# Substitutions in a helical minibinder against ribosomal protein bL21

A glutamine stood out at this site on bacterial large ribosomal subunit protein bL21: it lay in a strand and offered both hydrogen bonds and a packing surface to a 94-residue helical minibinder. Every structure and binding effect described here was computed rather than measured.

Target sequence: MYAVIKTGGKQYKVQPNDLVEVERIKGEPGTKIVFGEVLAIGDTGKIEVGSPFIKDSSVEAEIVDQYRGEKLTVFKMKRRKSYRRKKGHRQEITQVKINSIKN

Starting binder: GRLMREVTARIDLLQNTPAEDVSIKETARITRNYLNRAARMVEASNHKDAADILSVIAQLLEFIDKAQRSGKHFKQIMIAILFFLQHELEDLAQ

Here is the predicted structure of the unmutated complex.
Amino acid sequence: MYAVIKTGGKQYKVQPNDLVEVERIKGEPGTKIVFGEVLAIGDTGKIEVGSPFIKDSSVEAEIVDQYRGEKLTVFKMKRRKSYRRKKGHRQEITQVKINSIKN
Amino acid sequence: GRLMREVTARIDLLQNTPAEDVSIKETARITRNYLNRAARMVEASNHKDAADILSVIAQLLEFIDKAQRSGKHFKQIMIAILFFLQHELEDLAQ
């Protein structure tokens, strides 16, 4: 089972137990959060798409970490210096763990 | 593969395009092209879940038609459709 949620002006495909990097959400690691804007839910061989949101659905998550974009986004792609990173622009990122999809 | 990269790039493009700037006709045309290409790949495969994947692709084509006719929340619905297709392509690659 997976869902597409909207948060911070962007959409994310999520599954239970995923670690997902989203636009900054206020809170310390351990803070429980609920994503109420669920655009779609998919399962084996079937899907449900909202108009635009699926009624009475949510995704429960927990903040795991707060950092700027350099921590994860450049690690795997970066084995040499990147001037884009050095321009002093770093996005504030919240890493969340997806606990469950309620539908 | 090439289709997966195109789908991923389209998601990013739409995420960064204001809703009022999204061409309904062109976006629907491109997304149907992706779905039809994916269906042909699945039909040519011996994937154990091919029937389920084709069922999802058929449902996604229907949602494109609905979104295009209504025009409401078109950008958001199309991004969700592309995420579902991306998911199915990931499964196919395994």

Binder helix 3 ran along the target from Thr44 to Val49, while helix 4 covered target residues including Tyr2, Val4, Lys13 and that glutamine, Gln11. Each trial was compared with the parent sequence, meaning the best design up to that point.

## Trial 1: p.Gln76Asp

Predicted affinity rose sharply with p.Gln76Asp in helix 4. The binder's glutamine had made a backbone hydrogen bond to target Gln11. Aspartate also hydrogen-bonded to Gln11, packed against target Lys6 and Leu39, and formed a salt bridge with Lys6. Elsewhere, binder Lys66 gained hydrogen bonds to target Ser51 and the Val49 backbone. Placing a carboxylate beside the positive Lys6 probably explained much of the gain, and this variant became the parent sequence.

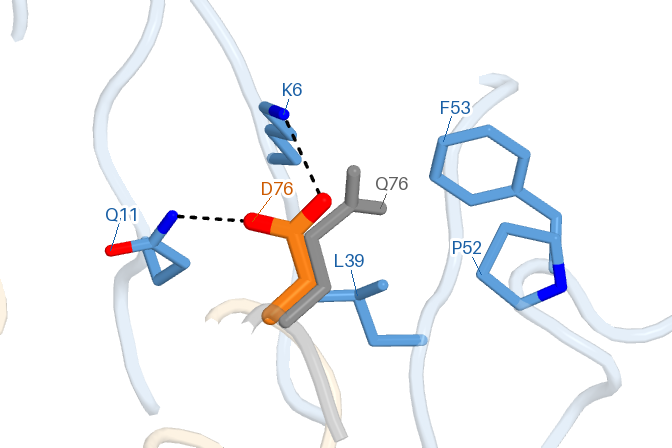
The p.Gln76Asp site, with the old side chain in gray, the new one in orange and target residues including Lys6, Gln11 and Leu39 in blue. These views use one predicted model apiece and draw its polar contacts as dashes; the text counts only contacts that most of the models share.

## Trial 2: p.Asp76Glu

Lengthening the acid with p.Asp76Glu gave a much poorer predicted binder. Glutamate kept the salt bridge to target Lys6 and the packing against Leu39, but lost the Gln11 hydrogen bond. Binder Lys66 also lost its new hydrogen bonds, and binder Phe84 left target Val4. Charge alone was apparently insufficient, and the extra methylene may have spoiled the fit. Asp76 stayed.

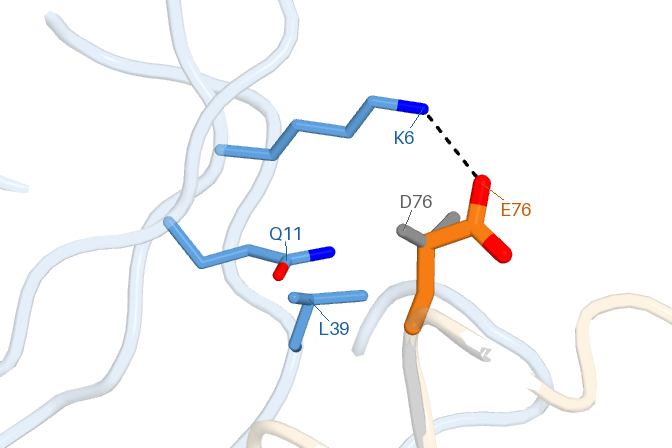
The p.Asp76Glu substitution beside target Lys6, Gln11 and Leu39.

## Trial 3: p.Phe83Trp

The modelled interaction got far weaker with p.Phe83Trp in helix 4. Both rings lay against target Val4, Gln11, Tyr12 and Lys13, so the contacts did not explain the loss. The larger indole may have fitted this strand surface less comfortably. The parent sequence kept Phe83.

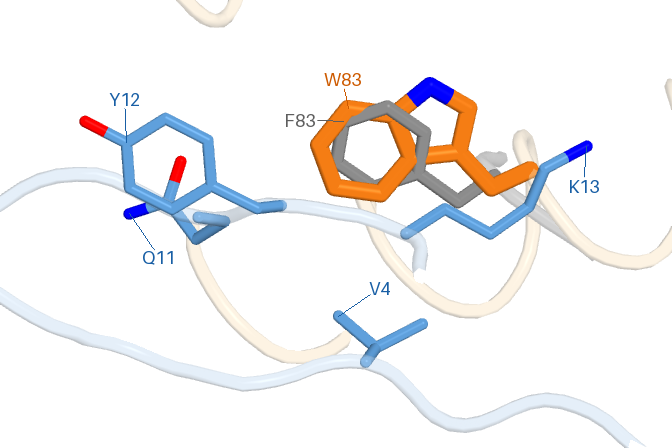
Target Val4, Gln11, Tyr12 and Lys13 around p.Phe83Trp.

## Trial 4: p.Asp52Glu

In helix 3, p.Asp52Glu left predicted affinity essentially unchanged. Aspartate had rested against the target loop at Thr44 and Gly45, whereas glutamate touched only Gly45, and binder Ser55 lost its hydrogen bond to the Gly45 backbone. These loop contacts seemed to matter little. The substitution was not carried forward.

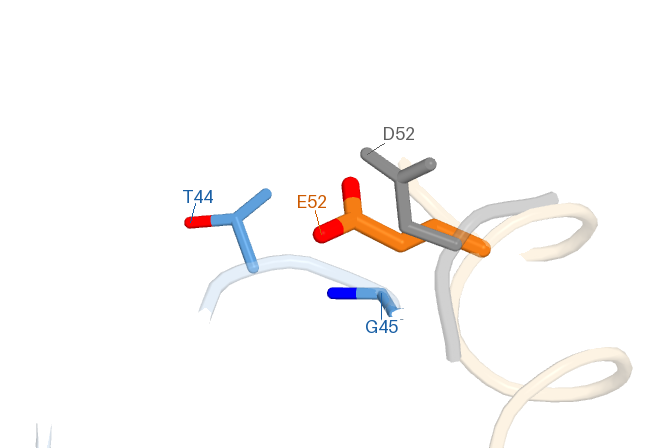
The p.Asp52Glu substitution next to target Thr44 and Gly45.

## Trial 5: p.Ser55Val + p.Ile79Leu + p.Glu88Arg

Together, p.Ser55Val + p.Ile79Leu + p.Glu88Arg were predicted to diminish binding greatly. In the parent sequence, Ser55 of helix 3 had hydrogen-bonded to the target's Gly45 backbone. On helix 4, Ile79 had packed against target Gln11 and Glu88 had hydrogen-bonded to target Tyr2.

The variant could not be placed reliably on the target, so its contacts were unknown. Valine removed a hydroxyl, leucine moved a branch point and arginine reversed a charge, but none could be blamed individually. All were dropped.

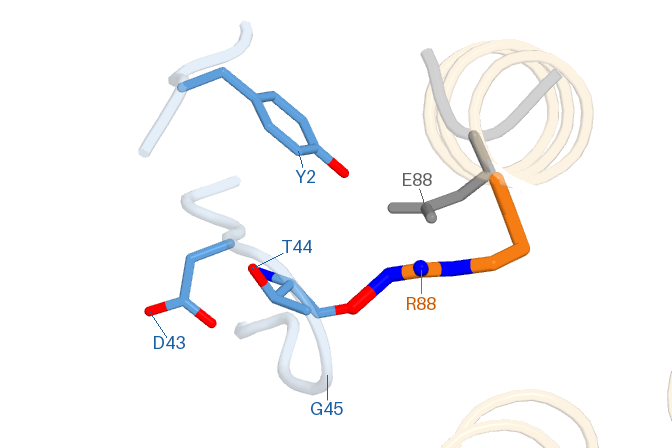
The p.Glu88Arg substitution with target Tyr2, Asp43, Thr44 and Gly45.

## Trial 6: p.Lys66Tyr

Predicted affinity fell with p.Lys66Tyr in helix 3. Lysine had hydrogen-bonded to target Ser51 and the backbones of Val49 and Gly50. Tyrosine preserved the bond and packing at Ser51 but lost the backbone bonds. A flexible chain ending in an amine probably reached those backbone groups more easily than a rigid ring could. Lys66 was retained.

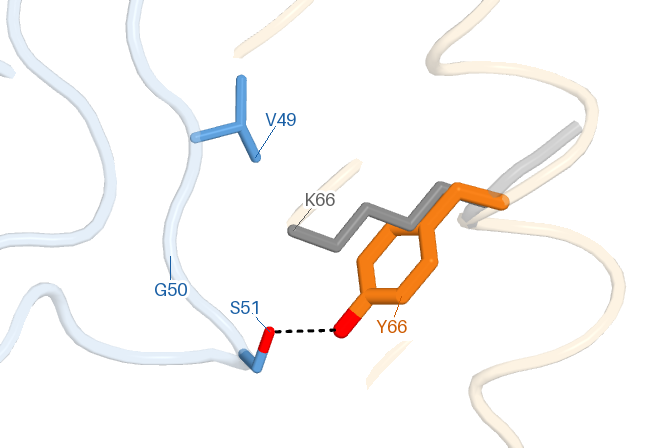
Target Val49, Gly50 and Ser51 beside p.Lys66Tyr.

## Trial 7: p.Phe83Asp

The p.Phe83Asp variant was a far poorer predicted binder. Phenylalanine had covered target Val4 and the stretch from Gln11 to Lys13, while no trustworthy bound arrangement emerged for aspartate. Even with target Lys13 nearby, a small acid presumably could not replace a broad nonpolar face. The parent sequence stood.

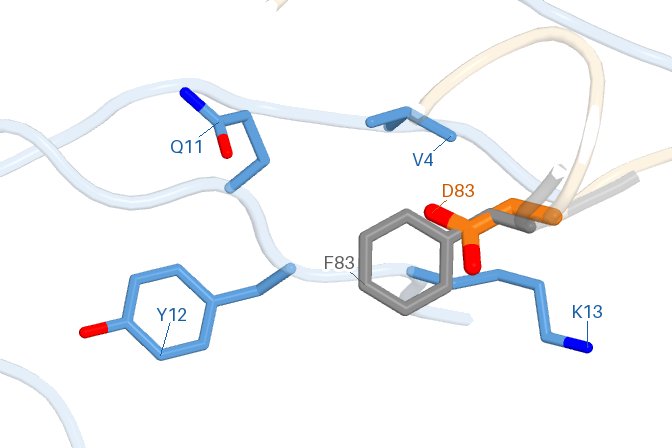
The p.Phe83Asp substitution with target Val4, Gln11, Tyr12 and Lys13.

## Trial 8: p.Asn36Lys + p.His47Asn + p.Asp76Gln

With p.Asn36Lys + p.His47Asn + p.Asp76Gln, the modelled interaction got much weaker. Binder positions 36, in helix 2, and 47, in a loop, had no consistent target contact before or after. Gln76 hydrogen-bonded to target Lys6 but gave up the salt bridge, the packing and the Gln11 bond. Binder Ser55, Gln59 and Lys66 also lost bonds to the target backbone. Since this reversed trial 1, losing aspartate was the likeliest cause, although the other substitutions were not tested alone. None was kept.

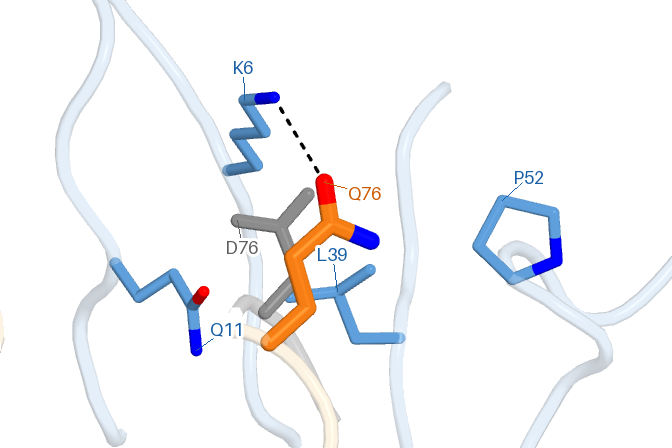
The p.Asp76Gln site with target Lys6, Gln11, Leu39 and Pro52.

## Trial 9: p.Phe83His

Introducing p.Phe83His made predicted affinity fall steeply. Histidine still touched target Val4 and Lys13 but no longer reached Gln11 or Tyr12, and binder Asp52 came away from target Thr44. The smaller, more polar ring probably covered the patch too poorly. Taken with tryptophan and aspartate, this suggested a need for both the size and the nonpolar character of phenylalanine, which remained.

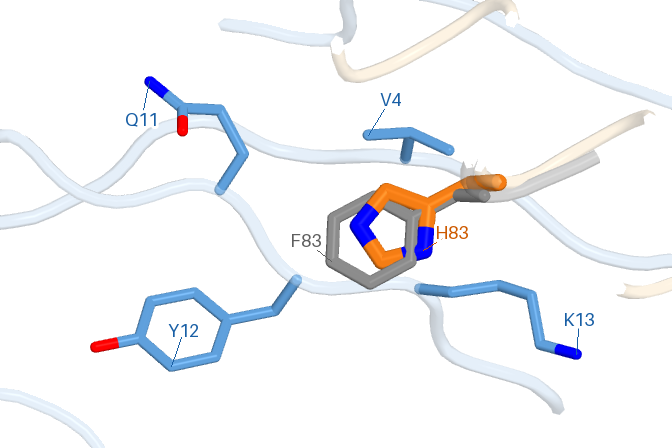
Target Val4, Gln11, Tyr12 and Lys13 surrounding p.Phe83His.

## Trial 10: p.Gln15His + p.Gln59Ala + p.Lys66Gln

A much poorer predicted binder resulted from p.Gln15His + p.Gln59Ala + p.Lys66Gln. In helix 1, His15 preserved the hydrogen bond to the target's Gln11 backbone. In helix 3, Gln59 had packed against target Ile47 and bonded to the Gly45 and Ile47 backbones, whereas alanine only grazed Ile47. Gln66 still bonded to target Gly50 and Ser51 but not Val49, and binder Asp52 and Ser55 lost loop contacts. Shortening Gln59 was a plausible cause, though it was not isolated. The set was discarded.

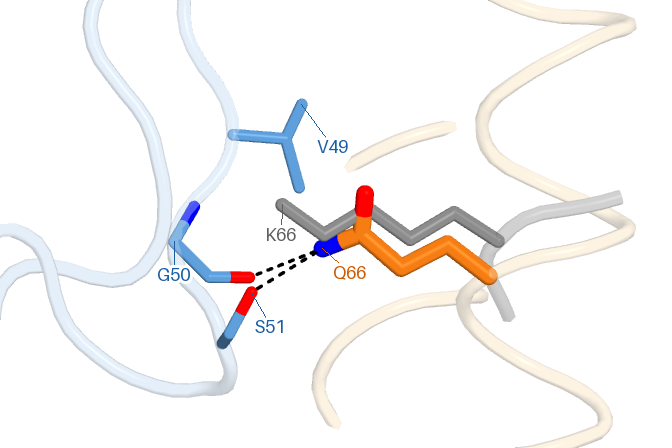
The p.Lys66Gln substitution near target Val49, Gly50 and Ser51.

## Trial 11: p.Lys66Phe + p.His73Phe + p.Asp76Ser

The combination p.Lys66Phe + p.His73Phe + p.Asp76Ser was predicted to diminish binding severely. Phe66 lay against target Ser51 without lysine's hydrogen bonds. In a binder loop, Phe73 kept histidine's contact with target Pro52 and added Phe53. Ser76 still engaged target Gln11 and Leu39 but lost Lys6.

Contacts around target Gly45 also shifted, with binder Glu88 bonding to its backbone as Ser55 and Gln59 let go. The missing salt bridge and hydrogen bonds may have outweighed the added packing, but the effects could not be separated. The parent sequence was unchanged.

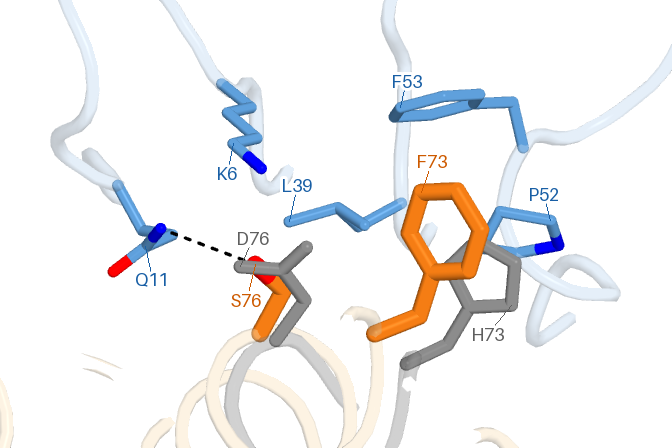
The p.Asp76Ser and p.His73Phe substitutions with target Lys6, Gln11, Leu39, Pro52 and Phe53.

## Trial 12: p.Phe84Met

The modelled interaction got far stronger with p.Phe84Met in helix 4. Phenylalanine had touched target Tyr2, Val4, Ala40, Ile41, Gly42 and Ile47, of which methionine kept Tyr2, Ala40 and Ile47. Binder Asp52 left target Thr44, and binder Ser55 and Gln59 lost their bonds to target Gly45.

These losses did not explain the gain. Possibly the flexible thioether chain settled into this largely nonpolar patch with less strain than a ring. Met84 joined Asp76 in the parent sequence.

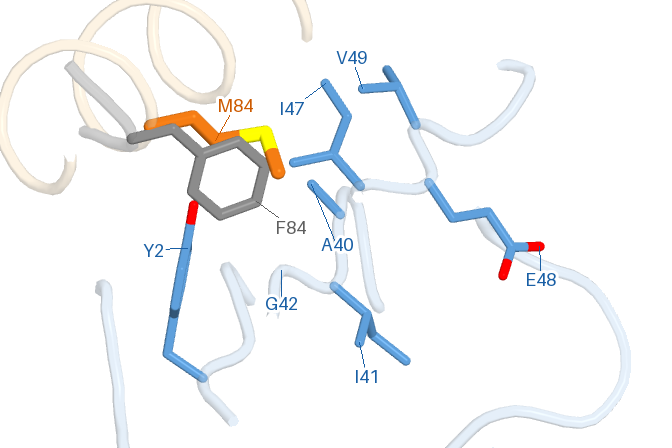
The p.Phe84Met substitution among target residues including Tyr2, Ala40, Ile47 and Val49.

## Trial 13: p.Ile79Tyr

A large fall in predicted affinity followed p.Ile79Tyr in helix 4. Tyrosine packed against target Gln11, as isoleucine had, and added a hydrogen bond to it. Binder Asp52 regained target Thr44, but binder Ala80 lost target Val4. That loss alone need not have been decisive; the bulky ring may have disturbed how the helix sat. Ile79 stayed.

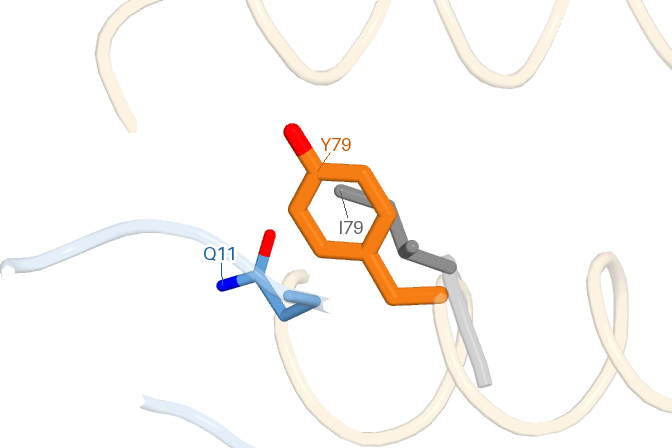
Target Gln11 beside p.Ile79Tyr.

## Trial 14: p.Ile79Gln

At the same position, p.Ile79Gln made no appreciable difference to predicted binding. Glutamine kept the packing against target Gln11. Binder Asp76 switched to a backbone hydrogen bond with Gln11 and left target Leu39. Binder Ala80 traded target Val4 for a backbone bond to Gln11, and binder Gln15 reached target Lys10. Position 79 thus seemed to tolerate polarity better than aromatic bulk. The substitution was not adopted.

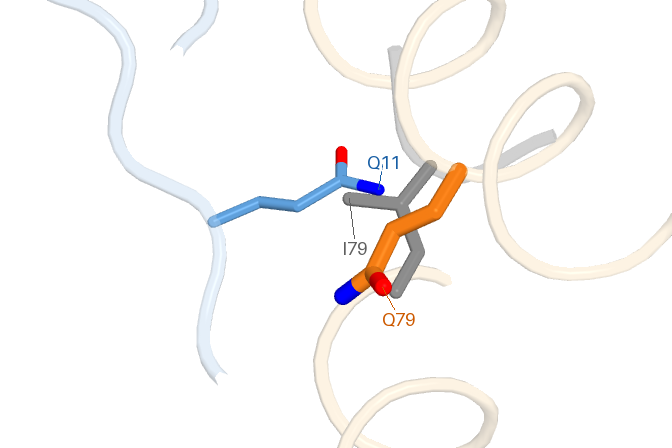
The p.Ile79Gln substitution next to target Gln11.

## Trial 15: p.Phe63Glu + p.Gln86Glu + p.Asp91Ile

Jointly, p.Phe63Glu + p.Gln86Glu + p.Asp91Ile were predicted to boost binding. In helix 3, Phe63 had packed against target Ile47 and Val49, while glutamate kept only Val49. In helix 4, Gln86 had brushed target Lys13, but Glu86 had no persistent partner, and neither did either residue at 91.

Binder Asp52, Ser55 and Val56 gained contacts with target Thr44, Gly45 and Lys46, respectively. Meanwhile, binder Lys66 lost its bond to target Ser51, and binder Asp76 and Ile77 lost packing against target Leu39 and Pro52. A more negative binder may have suited this lysine-bearing surface, but the contacts gave no clear explanation and no single substitution could be credited. All three entered the parent sequence.

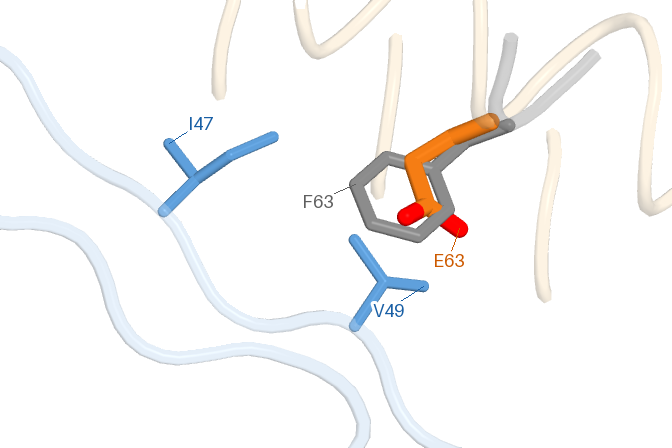
The p.Phe63Glu substitution with target Ile47 and Val49.

## Trial 16: p.Ile77Val

Predicted affinity held about level with p.Ile77Val in helix 4. Isoleucine had only skimmed target Val49, Gly50 and Pro52, while the smaller valine packed against Pro52. Either branched side chain seemed acceptable beside this loop, and Ile77 was retained.

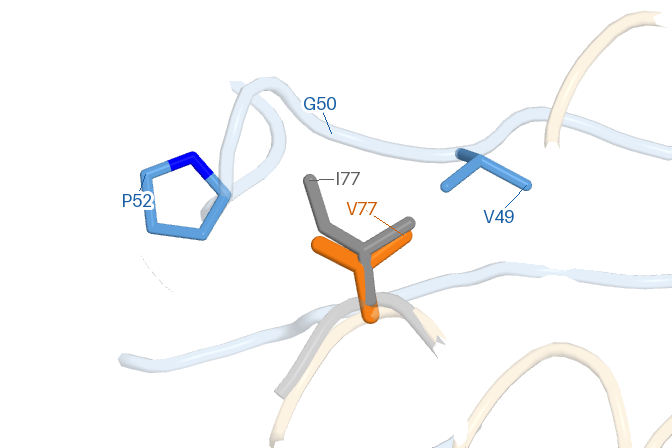
Target Val49, Gly50 and Pro52 near p.Ile77Val.

## The design with p.Phe63Glu + p.Gln76Asp + p.Phe84Met + p.Gln86Glu + p.Asp91Ile

The best design overall came from trial 15. It was a far better predicted binder than the start, and its interface was modelled with confidence.

Final sequence: GRLMREVTARIDLLQNTPAEDVSIKETARITRNYLNRAARMVEASNHKDAADILSVIAQLLEEIDKAQRSGKHFKDIMIAILFMLEHELEILAQ

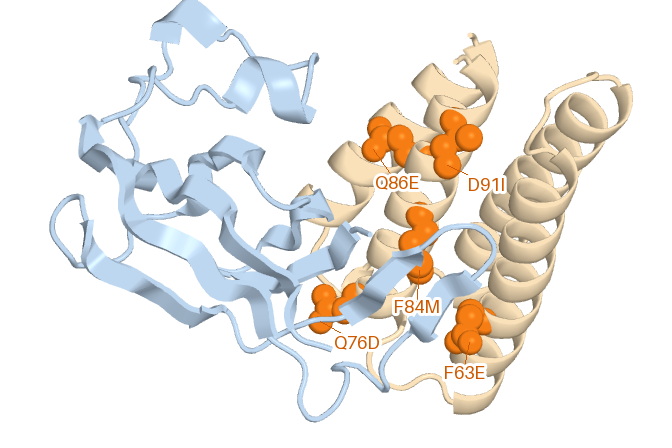
The whole final complex, with the target in pale blue, the binder in pale orange and side chains that differ from the start as orange spheres.

## What the predictions favored against bL21

The clearest preferences lay on binder helix 4. The predictions favored a short acid at 76 beside target Lys6, phenylalanine at 83 over target Val4, Gln11 and Lys13, and flexible, nonpolar methionine at 84 against target Tyr2, Ala40, Ile47 and Val49. Binder His87 and Glu90 also engaged target Lys13, but were never varied.

On helix 3, the results supported long hydrogen-bonding side chains able to reach the target backbone. That evidence was softer, because Gln59 changed only alongside other residues and Lys66 was not among the final contacts. Glu63, Glu86 and Ile91 were favored only as a group.

Binder positions 52 and 77 tolerated conservative substitutions, and 79 accepted glutamine. The predictions argued against lengthening or neutralizing Asp76, making Phe83 larger or more polar, and placing an aromatic ring at 66 or 79.